Biochemist: The target is thioredoxin H4-1 from flowering plants: MGSCVGKERSDEEDKIDFKGGNVHVISNKENWDHKIAEANKDGKIVIANFSAAWCGPCRVIAPVYAEMSQTYPQFMFLTIDVDELMDFSSSWDIRATPTFFFLKNGEQVDKLVGANKPELEKKVAALADSA

The starting nanobody, numbered sequentially, is: QVQLVESGGGLVQAGGSLKVSCAASGRTDGIGTMAWFRQAPGKEREFVSGITRAGVAFYADSVKGRFTISRDNTKNTVSLQMDSLKPEDTAVYYCAASRGYLIRYAPEDEYDYWGQGTQVTVSS

How does it sit?

Structural biologist: Structures and outcomes here are all computed, not measured, with each effect resting on a prediction of the interface. In CDR3, the binder's Tyr101 lies against the target's Ala52, Trp54 and Cys55, while its Ile103, Arg104 and Ala106 follow the target loop around Arg95. CDR2 meets the target's Trp54, Asp83 and Met86. The binder's Asp29 and Arg53 add salt bridges. This design is our first reference.

Biochemist: Is the candidate changing isoleucine 103 to phenylalanine predicted to bind more strongly?

Structural biologist: No, it appears to bind far more weakly. Ile103 packs against the target's Val82, Ile94 and Arg95, with a backbone hydrogen bond to Arg95. Phenylalanine keeps these and reaches Ala96 and Thr97, but the binder's Ala106 loses Arg95. The ring may be too bulky for the loop to settle.

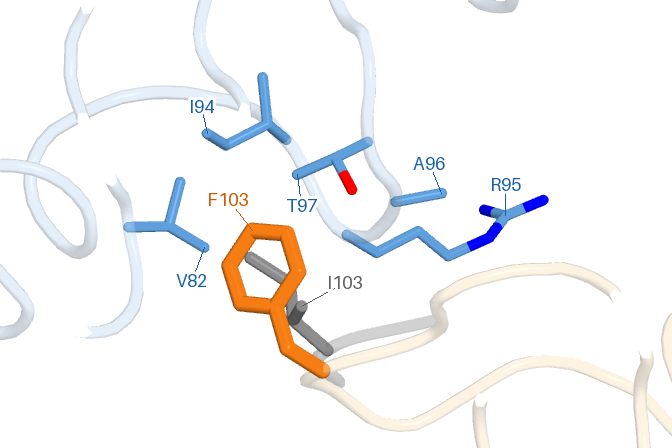
Isoleucine 103 to phenylalanine near the target's Val82, Ile94 and Arg95, with the old side chain gray, the new orange and target residues blue. In every panel, a dashed line is a polar contact in that particular model; the discussion ignores those that don't recur across predictions.

Biochemist: Explain what alanine 54 to glycine does in CDR2.

Structural biologist: It leaves predicted binding about unchanged. Removing the methyl loosens contact with the target's Trp54 and Asp83, but the binder's Thr52 and Val56 now engage Asp83, perhaps compensating.

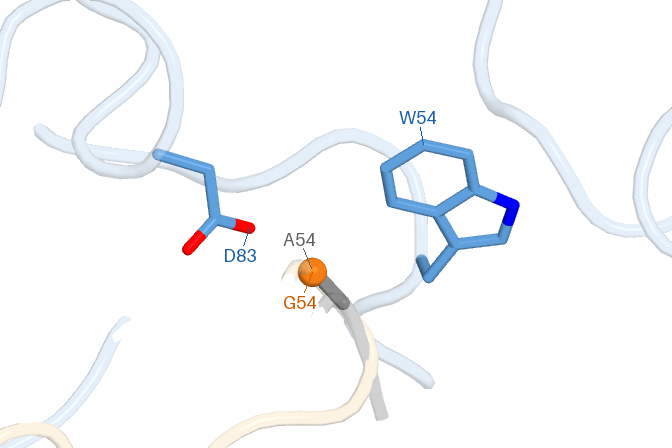
Alanine 54 to glycine beside the target's Trp54 and Asp83.

Biochemist: Is binding preserved, improved or reduced following arginine 99 to threonine?

Structural biologist: Preserved, in the prediction. Both side chains only graze the target's Pro57, so this CDR3 position probably contributes little.

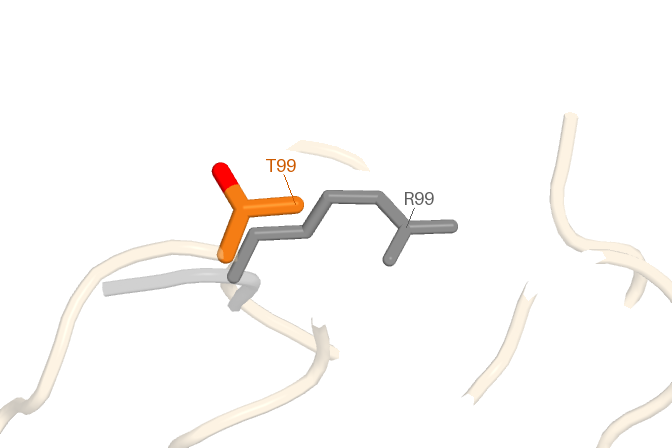
Arginine 99 to threonine, with no target residue close enough to draw.

Biochemist: Does isoleucine 103 to glycine strengthen predicted binding?

Structural biologist: No, it appears far weaker, with no reliable pose. Glycine has no side chain to cover the target's Val82 and Ile94, and may loosen the backbone pairing with Arg95. Together with phenylalanine, this suggests a site selective for size and shape.

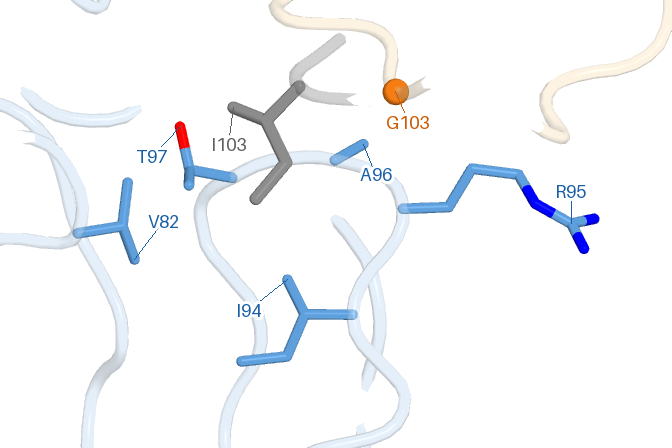
Isoleucine 103 to glycine, laid onto the reference pose near the target's Val82, Ile94 and Arg95.

Biochemist: Explain the combined effect of tyrosine 101 to isoleucine, isoleucine 103 to leucine and alanine 106 to glutamine.

Structural biologist: They severely impair predicted binding, and the pose becomes uncertain. Isoleucine cannot reproduce Tyr101's ring packing or its hydrogen bond to the target's Asp83. But two residues contacting the target's Arg95 also change, so no single replacement can be blamed.

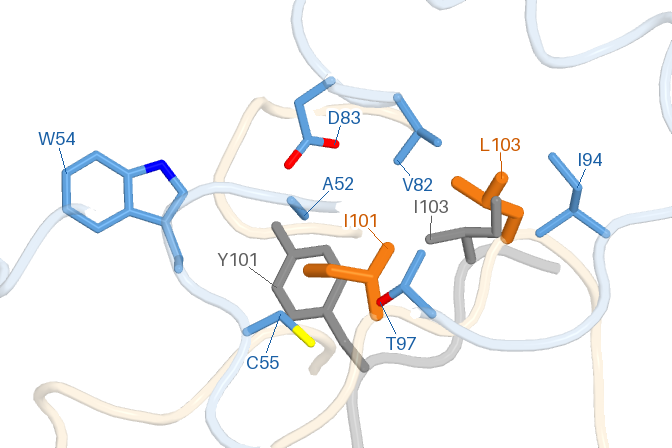
Tyrosine 101 to isoleucine and isoleucine 103 to leucine near the target's Trp54, Asp83 and Ile94.

Biochemist: How does binding fare with tyrosine 101 to leucine, arginine 104 to tyrosine and proline 107 to serine?

Structural biologist: It is predicted to fall sharply, without a dependable pose. The tyrosine ring at 101 goes, as does the arginine that hydrogen-bonds to the backbone of the target's Trp92 and Ile94. Pro107 hardly meets the target but may stiffen CDR3. Their effects cannot be separated.

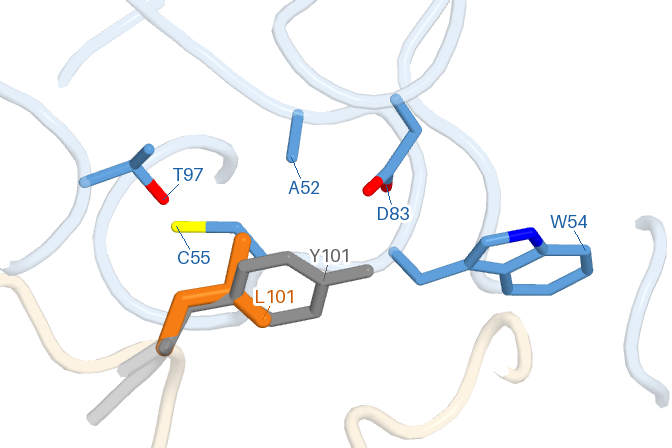
Tyrosine 101 to leucine, laid onto the reference pose near the target's Trp54, Cys55 and Asp83.

Biochemist: Is the alanine 106 to isoleucine candidate expected to bind more strongly?

Structural biologist: No, it appears to bind more weakly. Isoleucine still rests on the target's Arg95, and the binder's Val56 gains contact with Asp83, but its Arg104 loses packing against Ile94. A branched hydrophobic group may fit awkwardly beside the charged Arg95.

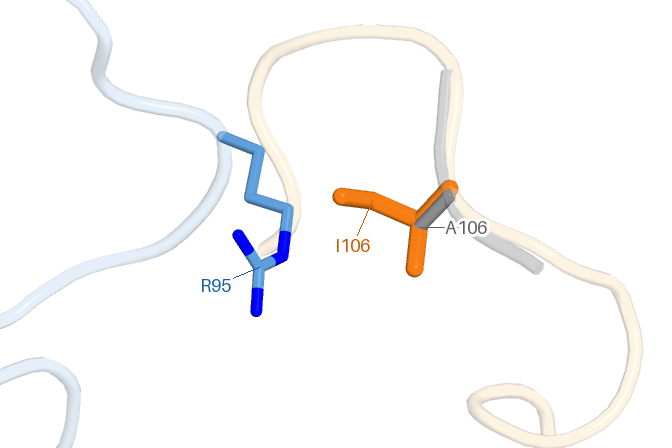
Alanine 106 to isoleucine beside the target's Arg95.

Biochemist: Explain what arginine 104 to alanine does.

Structural biologist: It leaves predicted binding much the same. Alanine still touches the target's Arg95 but gives up the hydrogen bonds to Trp92 and Ile94. The binder's Ala106 also loses Arg95, while its Val56 gains Asp83. The arginine's bonds look important, yet seem dispensable.

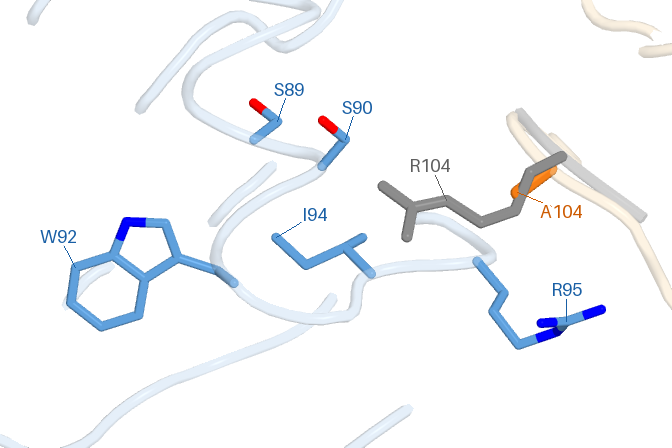
Arginine 104 to alanine near the target's Trp92, Ile94 and Arg95.

Biochemist: Is binding preserved, improved or reduced following arginine 53 to lysine, glycine 100 to tyrosine and tyrosine 105 to glutamate?

Structural biologist: Greatly reduced in the model, which finds no convincing placement. In the reference, Arg53 forms salt bridges with the target's Asp11 and Asp14, while Gly100 and Tyr105 merely brush its Pro57 and Arg95, respectively. Altered charge pairing or new bulk could matter; this candidate cannot distinguish them.

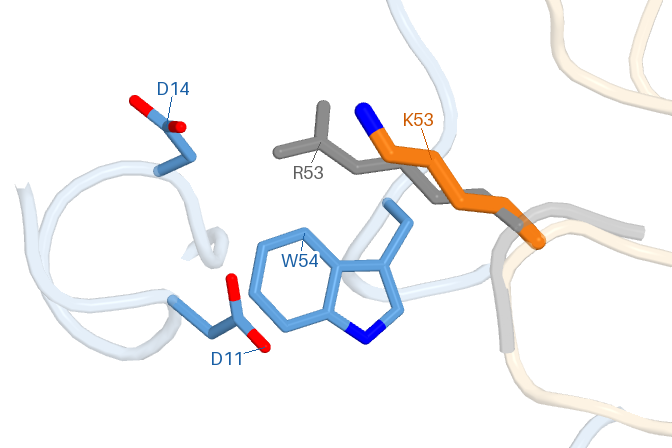
Arginine 53 to lysine near the target's Asp11, Asp14 and Trp54.

Biochemist: Do valine 56 to phenylalanine, leucine 102 to glutamine and tyrosine 105 to glutamate give stronger predicted binding?

Structural biologist: Yes, it appears stronger, and this candidate becomes the reference. Phe56, like valine, packs on the target's helical Met86, and aromatic rings often suit methionine. Gln102 and Glu105 stay peripheral, though glutamate may complement the target's Arg95. The binder's Arg104 gains hydrogen bonds to the backbone of Ser90 and Arg95. The credit belongs to the set.

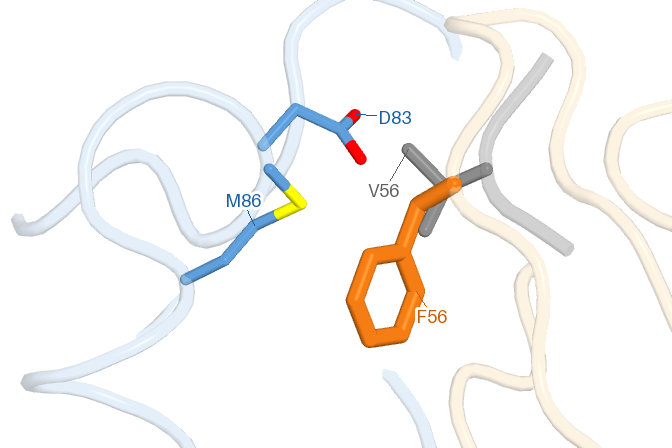
Valine 56 to phenylalanine near the target's Asp83 and Met86.

Biochemist: Explain what tyrosine 101 to tryptophan does to this new reference.

Structural biologist: It greatly impairs predicted binding, leaving no trustworthy pose. Tyr101 fits against the target's Ala52, Trp54 and Cys55, hydrogen-bonds to Asp83 and pairs its backbone with Thr97. Tryptophan is larger and lacks the hydroxyl, so it probably cannot match that arrangement.

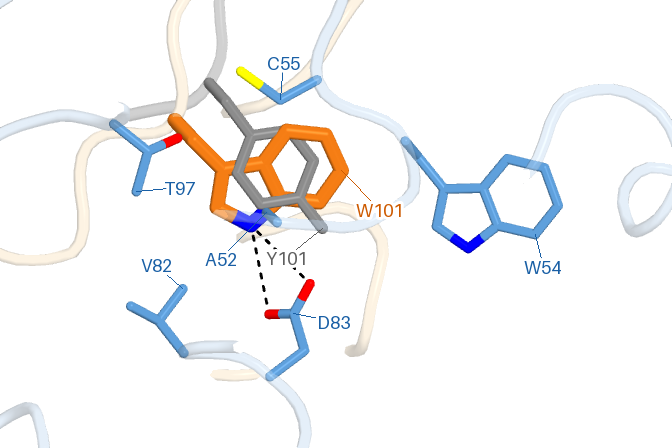
Tyrosine 101 to tryptophan near the target's Trp54, Cys55 and Asp83.

Biochemist: What happens to binding with threonine 52 to asparagine, tyrosine 101 to asparagine and arginine 104 to lysine?

Structural biologist: It is predicted to drop steeply, again without a settled pose. Thr52 only skims the target's Asp83, and lysine offers fewer hydrogen-bonding options than Arg104. Since alanine was tolerated at 104 earlier, losing the ring at 101 is the likeliest cause, though it isn't isolated.

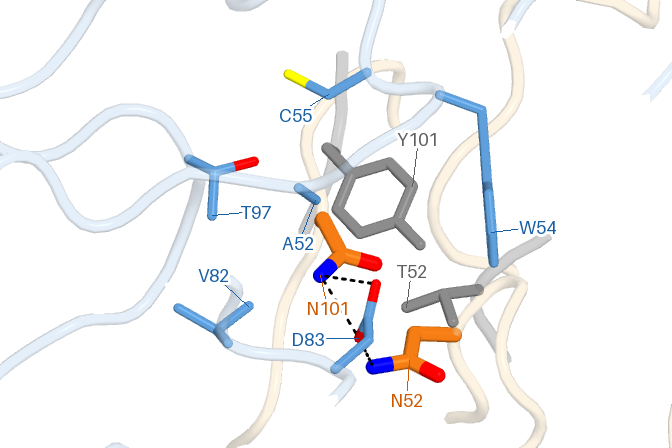
Threonine 52 and tyrosine 101, each to asparagine, near the target's Trp54 and Asp83.

Biochemist: Is arginine 53 to lysine alone predicted to strengthen binding?

Structural biologist: No, it appears comparable. Lysine keeps the packing on the target's Trp54 but loses the salt bridges to Asp11 and Asp14, which apparently add little. With Glu105 also accommodated, suspicion for the earlier triple's decline falls on tyrosine at 100, although the background differs.

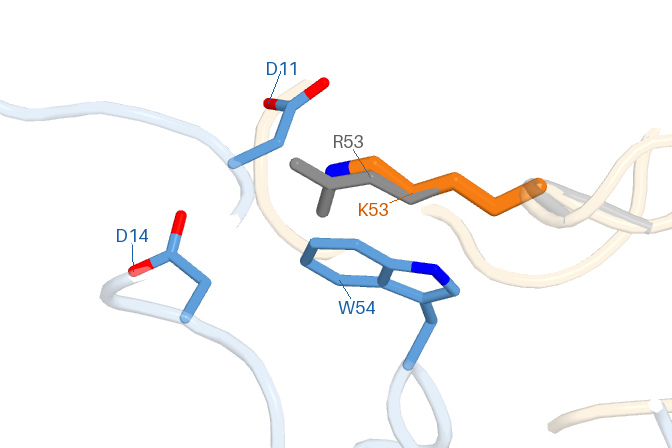
Arginine 53 to lysine beside the target's Asp11, Asp14 and Trp54.

Biochemist: Explain what tyrosine 101 to phenylalanine does.

Structural biologist: It drastically impairs predicted binding, and the pose is unresolved. Only the hydroxyl is removed, which points to its hydrogen bond with the target's Asp83 as crucial. A ring alone seems insufficient.

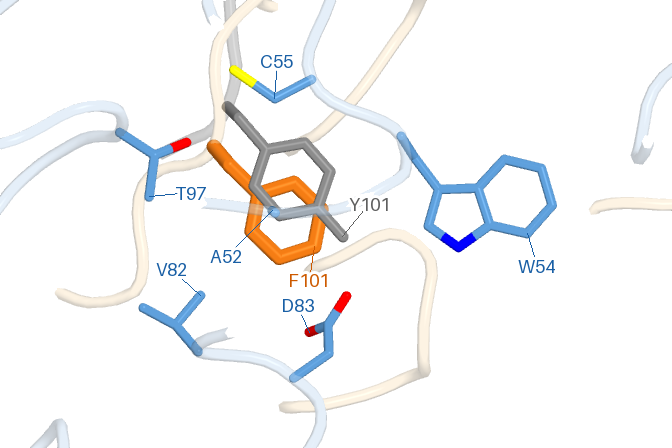
Tyrosine 101 to phenylalanine near the target's Trp54, Cys55 and Asp83.

Biochemist: Is binding preserved, improved or reduced following alanine 106 to glutamine alone?

Structural biologist: Improved, according to the prediction, so it joins the reference. Glutamine packs on the target's Arg95 as alanine did, while the binder's Glu110 loses a salt bridge to that residue, so the contacts don't explain the gain. A flexible polar chain may suit this spot better than isoleucine, though that was tried on the starting design.

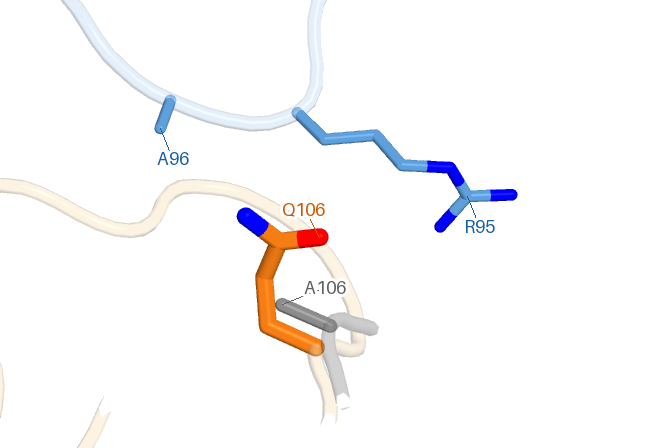
Alanine 106 to glutamine beside the target's Arg95 and Ala96.

Biochemist: Which design is best overall?

Structural biologist: That last candidate, carrying Phe56, Gln102, Glu105 and Gln106. It has a confidently modelled interface and is predicted to bind better than the start: QVQLVESGGGLVQAGGSLKVSCAASGRTDGIGTMAWFRQAPGKEREFVSGITRAGFAFYADSVKGRFTISRDNTKNTVSLQMDSLKPEDTAVYYCAASRGYQIREQPEDEYDYWGQGTQVTVSS

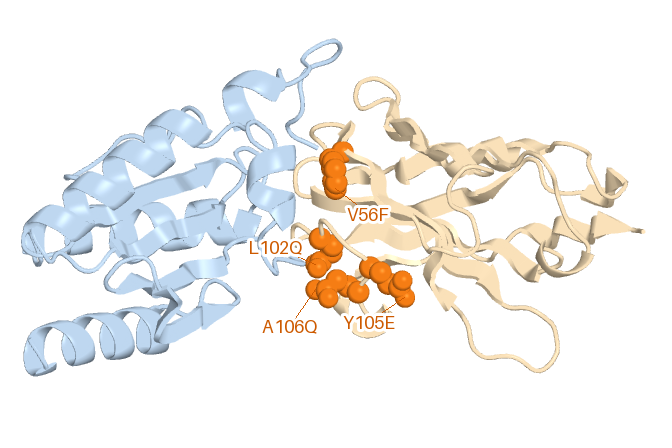
The final complex, target pale blue and binder pale orange, with side chains that differ from the start as orange spheres.

Biochemist: What does this target want from a binder?

Structural biologist: The predictions favor two CDR3 anchors: tyrosine at 101, packing by the target's Trp54 and hydrogen-bonding to Asp83, and isoleucine at 103, against its Ile94 and Arg95. Their backbones pair with the target's Thr97 and Arg95, respectively. Glutamine is favored at binder position 106, and Phe56, Gln102 and Glu105 as a group. Positions 53, 54, 99 and 104 each tolerate the single replacement tried. The predictions argue against replacing Tyr101, even with another aromatic, against glycine or phenylalanine at 103, against isoleucine at 106 and, more tentatively, against bulk at 100.